Designing a minibinder against a Microbacterium monooxygenase

The target was a protein annotated as an antibiotic biosynthesis monooxygenase, from Microbacterium sp. JB110. Its sequence, which may cover just one domain, was: MLAITTRRPSSLAGCATRRDAAMADHGTAGVLTAVVTMTVKPDREEDYLAFVTGVMETVHREEPDVLLYVMHRHPQLPHTFVWVERYASRAALEAHSGSVHMAAAFQELPQFLTAPPEILELEQSLPA

The starting design was a 65-residue minibinder: MKDKKEEERIKELLKKLVKKDIKFGDTVEVEGYKFWFDGNGNVFVWDKNGNVYRFELEEIEKALQ

This is the structural model for those sequences.
Amino acid sequence: MLAITTRRPSSLAGCATRRDAAMADHGTAGVLTAVVTMTVKPDREEDYLAFVTGVMETVHREEPDVLLYVMHRHPQLPHTFVWVERYASRAALEAHSGSVHMAAAFQELPQFLTAPPEILELEQSLPA
Amino acid sequence: MKDKKEEERIKELLKKLVKKDIKFGDTVEVEGYKFWFDGNGNVFVWDKNGNVYRFELEEIEKALQ
């Protein structure tokens, strides 16, 4: 499904291919990125941070095909956090979202949030 | 009482949403309610005040049969 290998511009493919080859067995052509924005209830922020720290540690420990799983504080919006997640493949993403530890986490996350997580799923078209 | 009527309205909306092909991570907003499907058999619903409800999709689907 990813068009990176079939649609790369010739002038950029050489440099991008070298960096791409360093990332995964299939290169970065199969890599998926999710950018997840969470708006947290102001009086639940400390609890949220403690909870998601445990989630992040579990993902880092148990999911080797999750290439990046990192939270950032939004630079302007209060109580707003942005997760950048990278998955080696669609299968890695599906294994993550369907895992027992994420199912448990998904049941607990909504209590901290003012709204559903906003998820932007991206396919890498040029190598990092 | 008000929460019970609101919960019943949410269930009615959910029955309509479940008949559509809604996938994990999808967010749907209807009548000020925001629906989030977790891909593991749950749907979470935020009301206008930020209160969160959880429903099991299996129970909603059973009610449609």
């Amino acid at each position: 499904m990813l068009a990176i290998t079939t649609r790369r511009p010739s002038s950029l493919a050489g440099c991008a291919t070298r960096r791409d080859a360093a990332m995964a067995d299939h290169g970065t052509a199969g890599v998926l990125t999710a950018v997840v924005t969470m708006t947290v209830k102001p009086d639940r922020e400390e609890d949220y941070l403690a909870f998601v720290t445990g989630v992040m540690e579990t993902v880092h420990r148990e999911e080797p095909d999750v290439l990046l799983y990192v939270m950032h504080r939004h630079p302007q919006l209060p109580h707003t956090f942005v997760w950048v997640e990278r998955y080696a493949s669609r299968a890695a993403l599906e294994a993550h979202s369907g895992s027992v530890h994420m199912a448990a986490a998904f049941q607990e996350l909504p209590q901290f949030l003012t709204a559903p997580p906003e998820i932007l799923e991206l396919e890498q078209s040029l190598p990092a | 009482m008000k929460d019970k009527k609101e919960e019943e309205r949410i269930k009615e909306l959910l029955k309509k949403l479940v008949k559509k092909d809604i996938k994990f991570g999808d967010t749907v907003e209807v009548e000020g309610y925001k629906f989030w499907f977790d891909g593991n058999g749950n749907v979470f619903v935020w009301d206008k005040n930020g209160n969160v409800y959880r429903f099991e999709l299996e129970e909603i689907e059973k009610a449609l049969q």

The site it occupied was a helical stretch of the target, carrying S97, A103, F106, Q107 and P110, and the following loop from L113 to P117. The binder met this largely nonpolar surface with its beta sheet. Binder W36 reached from target F106 to P117, binder W46 lay along the loop, and binder F44 and V52 rested against target P110. All structures here were predicted, and each verdict on binding came from scoring a modelled interface, with nothing measured in the lab.

The first design, G25I+K34F+N40D+F44Y, scored far below the start. Originally, binder G25 grazed target I119, while binder K34 met target P116, binder N40 met target A103, and binder F44 covered target Q107 and P110. The mutant could not be placed reliably on the target, so there were no new contacts to compare, and no single mutation could be blamed.

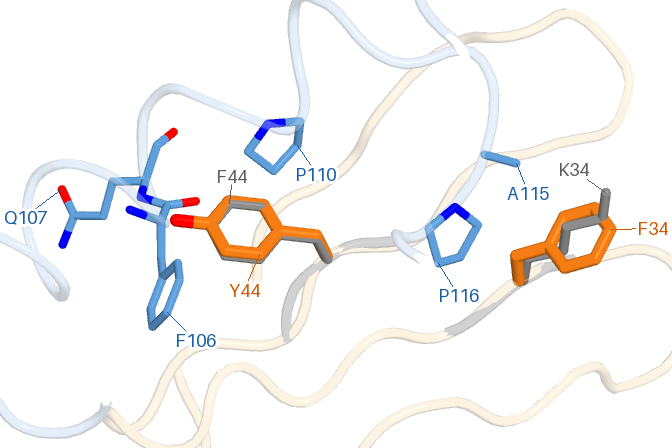
F44Y and K34F laid onto the earlier pose, with old side chains in gray, new ones in orange and target F106, Q107, P110, A115 and P116 in blue. In every panel, a dashed line is a polar contact in that particular model; the text counts only contacts that most of the models share.

T27V left predicted affinity about the same. This mutation in a binder loop swapped a hydroxyl for a methyl group while keeping the branched shape. The pose moved, but valine lay against target P116 as threonine had, suggesting that the hydroxyl mattered little. The start remained the best design so far.

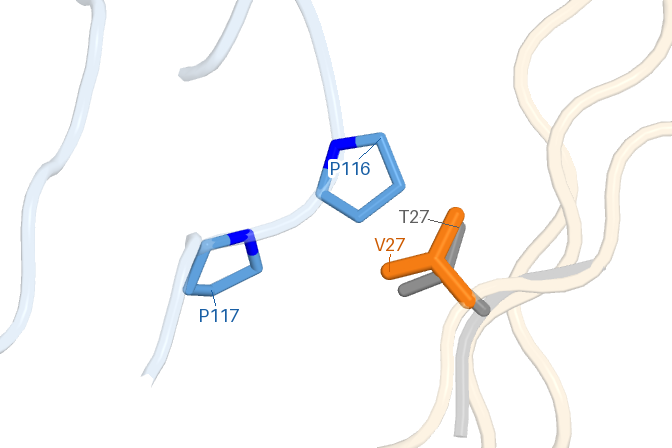
T27V beside target P116 and P117, with the old binder laid onto the new pose.

D38V also scored level with the start. The aspartate, in a binder loop, had only brushed target F106, whereas valine settled against the ring. The binder shifted, however, and its N40 lost contact with target A103, so a hydrophobic gain may have been cancelled by a loss nearby.

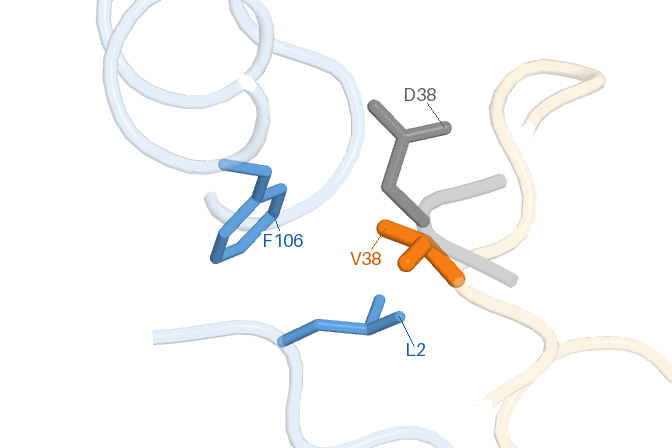
D38V with target L2 and F106.

K34F made no real difference to predicted affinity. Lysine on the binder's second strand leaned on target P116, and phenylalanine did likewise in a shifted pose. Aromatic rings often pair well with proline, but this one found no additional partner.

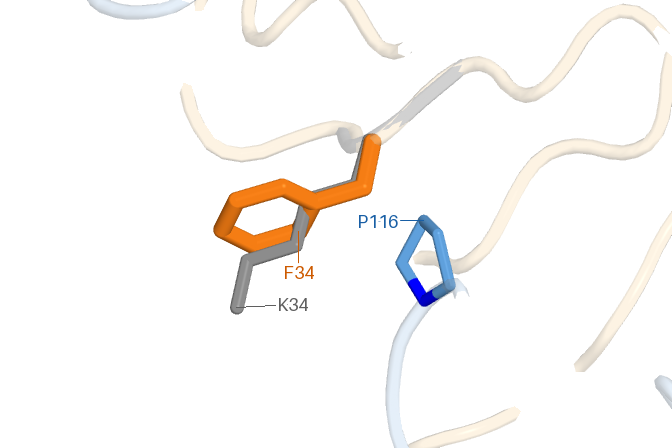
K34F next to target P116, with the old binder overlaid on the new pose.

With V52A, predicted affinity decreased sharply. Valine on the binder's fourth strand had pressed against target P110, which the shorter alanine could hardly reach. The pose shifted, and binder F44 also came away from target Q107. Since this was a lone mutation, it pointed to the bulk of V52 as an important support for the sheet against the helix.

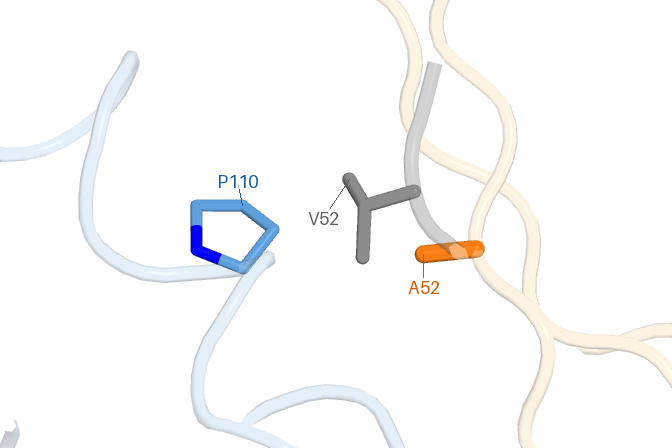
V52A beside target P110.

K34Q scored about the same as the start. Glutamine removed the positive charge and kept the contact with target P116, though the binder moved. With lysine, phenylalanine and glutamine all faring alike, this position seemed to demand no particular chemistry.

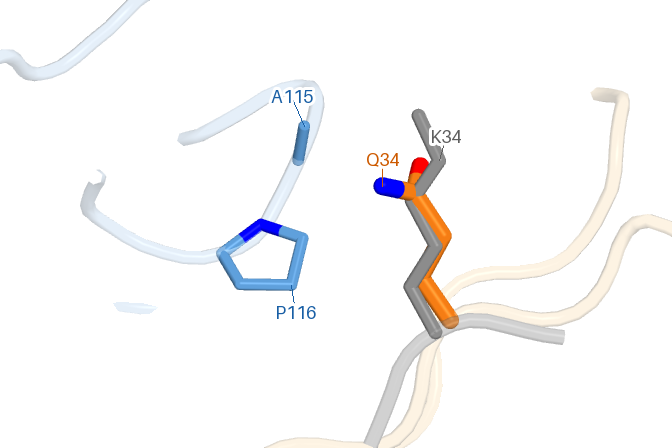
K34Q with target A115 and P116.

K34L+N40Y+F44V+V52F scored below the start. Binder Y40 traded target A103 for S97 and F106, forming a hydrogen bond to the S97 backbone. Binder L34 added target A115, binder F52 added target Q111, and binder R54 now bonded to the backbone of target Q107. Meanwhile, the smaller binder V44 kept target P110 but lost Q107. Removing that ring may have outweighed the gains, although the contacts alone did not explain the decrease.

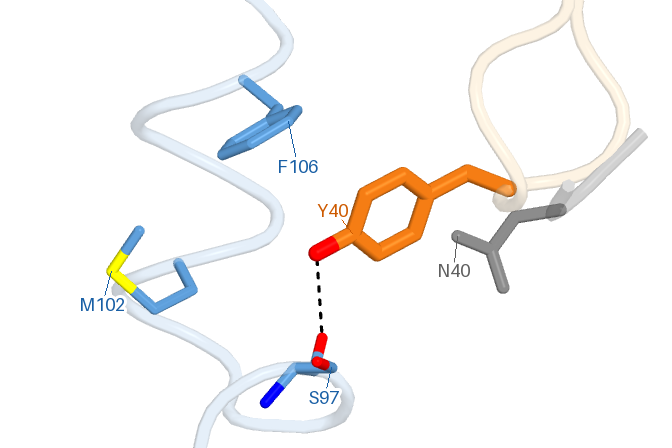
N40Y among target S97, M102 and F106, with the old binder laid onto the new pose.

Predicted affinity decreased steeply for K34I+W36V+N42L+W46I, and the model gave no dependable binding pose. Together, the binder's two tryptophans had covered target F106, P110 and the loop from L113 to P117, with W46 hydrogen bonding to the backbone of target L113. Valine and isoleucine offer much less surface and no side-chain donor. That was a plausible cause, though the other two mutations could have contributed.

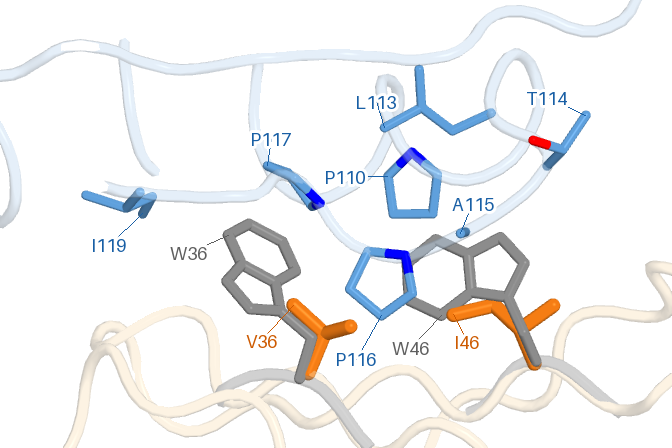
W46I and W36V laid onto the earlier pose, near target P110, L113 to P117, and I119.

F24P left predicted affinity essentially unchanged. The phenylalanine in this binder loop had touched target S97 and F106, while proline made no lasting contact in the shifted pose. Those contacts were apparently dispensable, a reminder that an aromatic residue can sit at an interface without contributing much.

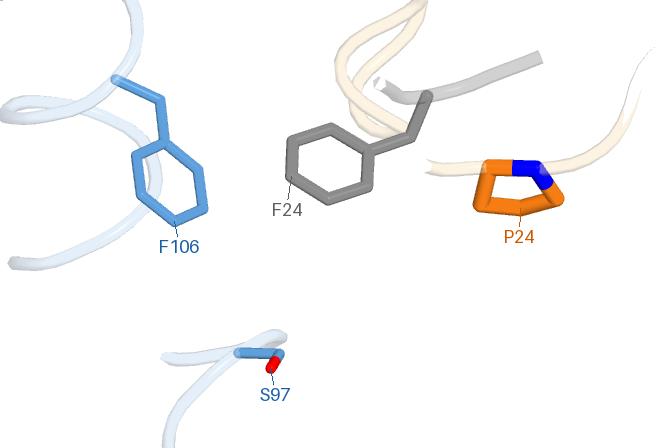
F24P with target S97 and F106.

G25N+F44Y scored below the start. Binder N25 only skimmed target I119, as glycine had, and binder Y44 held on to target P110 but lost Q107. As the pose moved, binder W36 left target F106 and binder N40 left target A103. Both designs containing F44Y had now scored lower, so the added hydroxyl may have fitted poorly against the helix, but both also replaced G25.

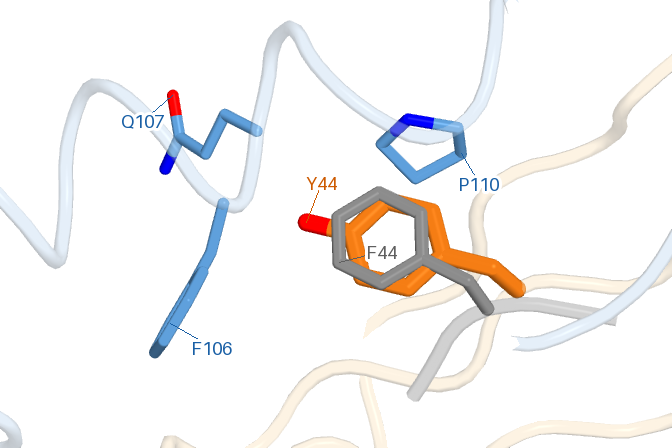
F44Y near target F106, Q107 and P110.

N40V decreased predicted affinity. Asparagine in this binder loop had rested on target A103, whereas valine found no stable partner and the pose changed. Asparagine readily adopts turn geometries that beta-branched valine resists, so the cost may have involved the shape of the loop. Losing A103 was unlikely to be the whole reason, since D38V and K34F had lost it without penalty.

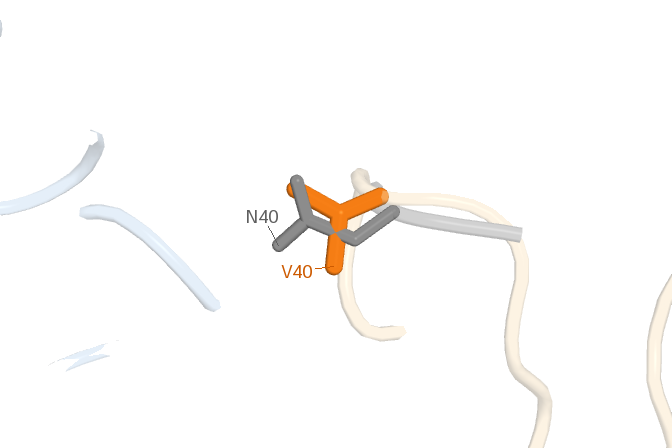
N40V, with the old binder laid onto the new pose and no target residue near enough to draw.

N42Q scored below the start as well. On the binder's third strand, both amides made only glancing contact with target Q107. The extra methylene gained nothing, the binder shifted, and its N40 parted from target A103. These small changes did not clearly account for the result.

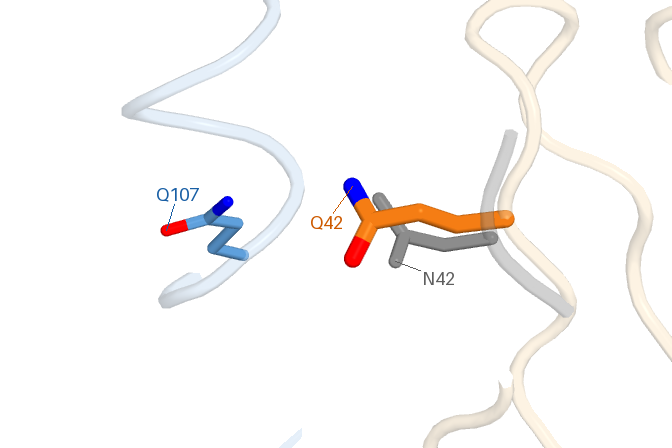
N42Q beside target Q107.

For N42L+W46F, predicted affinity decreased. Binder L42 made fuller contact with target Q107, and binder F46 still covered target P110 and L113 through P116. What disappeared was the hydrogen bond to the backbone of target L113, because phenylalanine lacks tryptophan's ring NH. This suggested that W46 supplied more than hydrophobic bulk, although the two mutations were not tested separately.

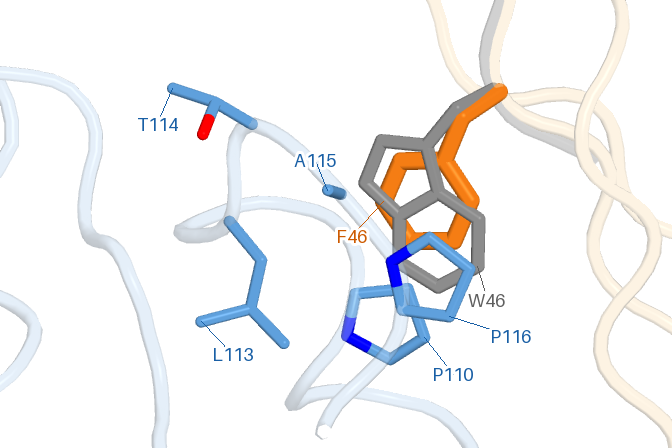
W46F along target P110 and L113 to P116, with the old binder overlaid on the new pose.

N42R+F44L scored far below the start. It put a long, charged side chain where binder N42 had grazed target Q107, and removed the ring that had covered target Q107 and P110. No trustworthy pose emerged to show what followed. Every design replacing F44 had scored lower, which argued for phenylalanine there, though each carried other mutations too.

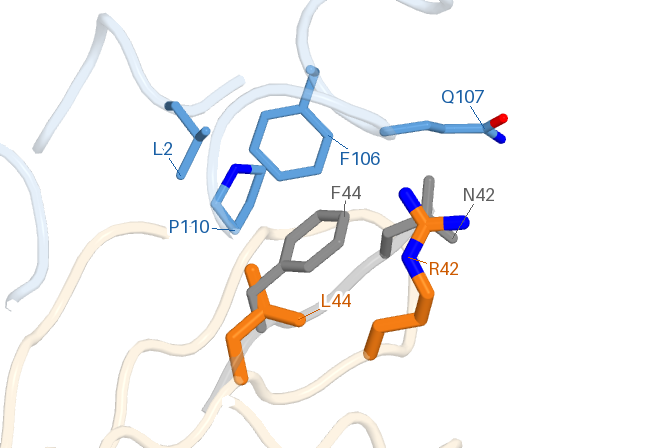
F44L and N42R with target L2, F106, Q107 and P110.

With T27V+V30A+K34E+G50A, predicted affinity increased, and this became the best design so far. In a shifted pose, binder V27 kept target P116 and also met target R7, forming a hydrogen bond between their backbones. Binder A30 brushed target A3 and I4, where valine had made no steady contact, and binder K20 came to rest on target I4. The interface had spread onto the target's N-terminal segment.

Elsewhere, binder E34 stayed on target P116. Binder A50 touched target T114 and made a backbone hydrogen bond to target K41, which glycine had only grazed. T27V alone had been neutral, so the gain presumably needed at least one of the other mutations. All four were carried forward.

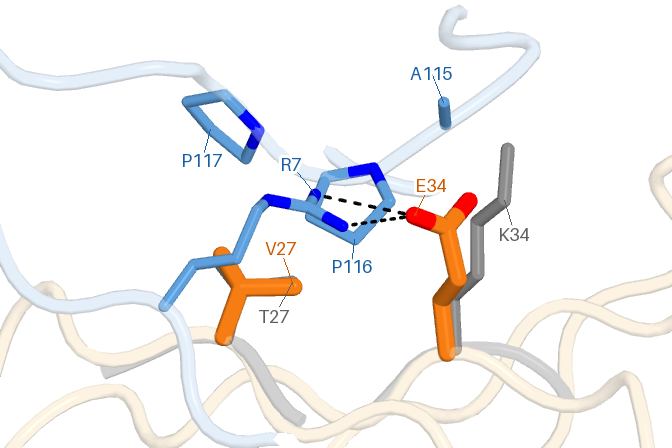
T27V and K34E near target R7, A115, P116 and P117, with the old binder laid onto the new pose.

K16N+D38A scored below that new best design. Binder D38 had by now settled against target F106, and alanine lost that contact. On the binder's first helix, N16 gave up lysine's light touch on target L2. Binder W36 also lost target F106 and P110, and binder N40 lost target A103. Given that valine had earlier been tolerated at position 38, side-chain size may have mattered more there than charge.

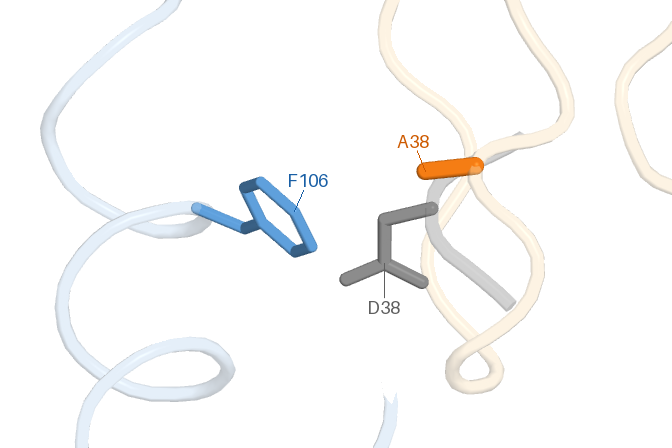
D38A beside target F106.

D21E+K23Q+V27W+V28H decreased predicted affinity relative to the best design so far. Binder W27 lost valine's contacts with target R7 and P116, including the backbone hydrogen bond. Binder H28 stayed on target T6, binder Q23 lost a faint contact with target R8, and binder position 21 remained off the interface. Tryptophan may have been too bulky to let the backbones pair, though its effect was not isolated.

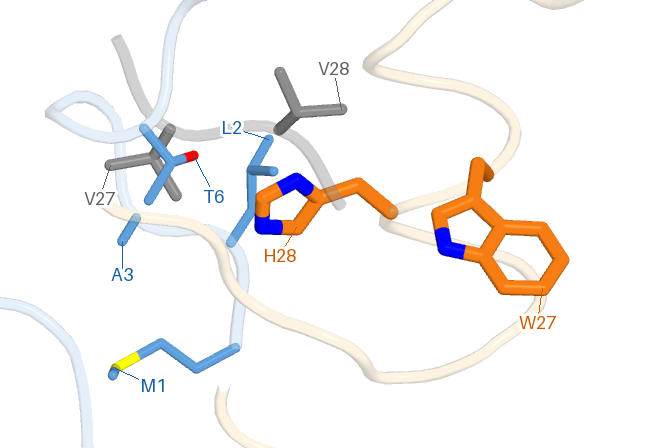
V27W and V28H with target M1, L2, A3 and T6, the old binder overlaid on the new pose.

V28Q+L64A scored above the best design so far, and both mutations were kept. On the binder's first strand, valine had touched target T6, while the longer glutamine reached both T6 and R7. Position 64, on the binder's second helix, made no steady target contact before or after. Glutamine may have suited its polar neighbours better, but the picture was mixed: binder K20 lost target I4, binder V27 stopped resting against target R7 and P116, and an indirect effect of L64A remained possible.

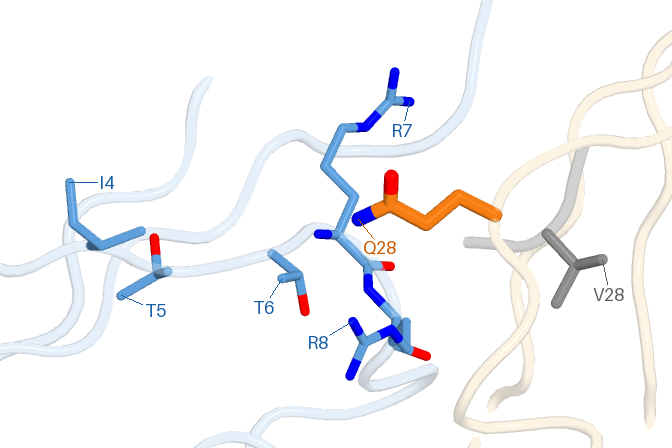
V28Q alongside target I4, T5, T6, R7 and R8.

F24V increased predicted affinity further and was carried forward. By this stage binder F24 no longer had a steady partner on the target, and neither did valine. The gains appeared elsewhere: binder K20 met target L2, binder Q28 added target T5, and binder E31 formed a hydrogen bond to the backbone of target A3. A smaller loop residue may have let this edge of the binder settle against the N-terminal segment, but any such effect was indirect.

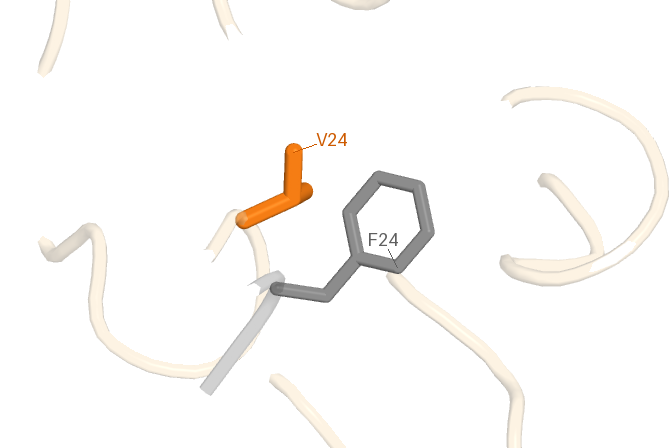
F24V, with no target residue close enough to be shown.

That design was the best overall. It carried F24V+T27V+V28Q+V30A+K34E+G50A+L64A, scored far above the start and had a confidently predicted interface. Its sequence was: MKDKKEEERIKELLKKLVKKDIKVGDVQEAEGYEFWFDGNGNVFVWDKNANVYRFELEEIEKAAQ

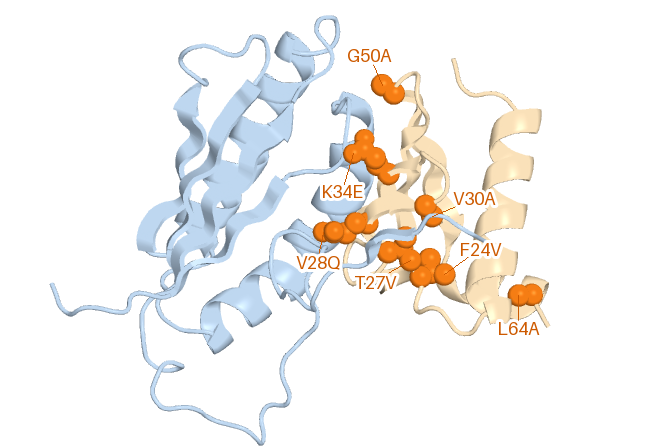
The whole final complex, with the target in pale blue, the binder in pale orange and the side chains that differ from the start as orange spheres.

The predictions favored a binder with a hydrophobic sheet face over the target's helix and proline-containing loop. Binder W36 supplied a broad ring across target F106, P110, P116 and P117, and binder W46 combined a similar surface with a hydrogen bond to the backbone of target L113. Around target P110, they favored phenylalanine at binder position 44 and valine at 52, the latter supported most directly by a single mutation. Binder position 34 accepted varied side chains, position 38 tolerated aspartate or valine beside target F106, and asparagine fared best at 40 and 42.

They also favored extending the interface along the target's N-terminal strand. In the final model, binder D26, Q28, E29 and E31 paired backbone to backbone with target R7, T5 and A3, while the binder's first helix covered target L2 and I4. The best design had valines at binder positions 24 and 27, glutamine at 28, and alanine at 50 beside target K41 and T114. On these predictions, the changes to avoid were shrinking V52 and, with less certainty because they came in combinations, replacing either tryptophan or F44, trimming position 38 to alanine, or putting a bulky ring at 27.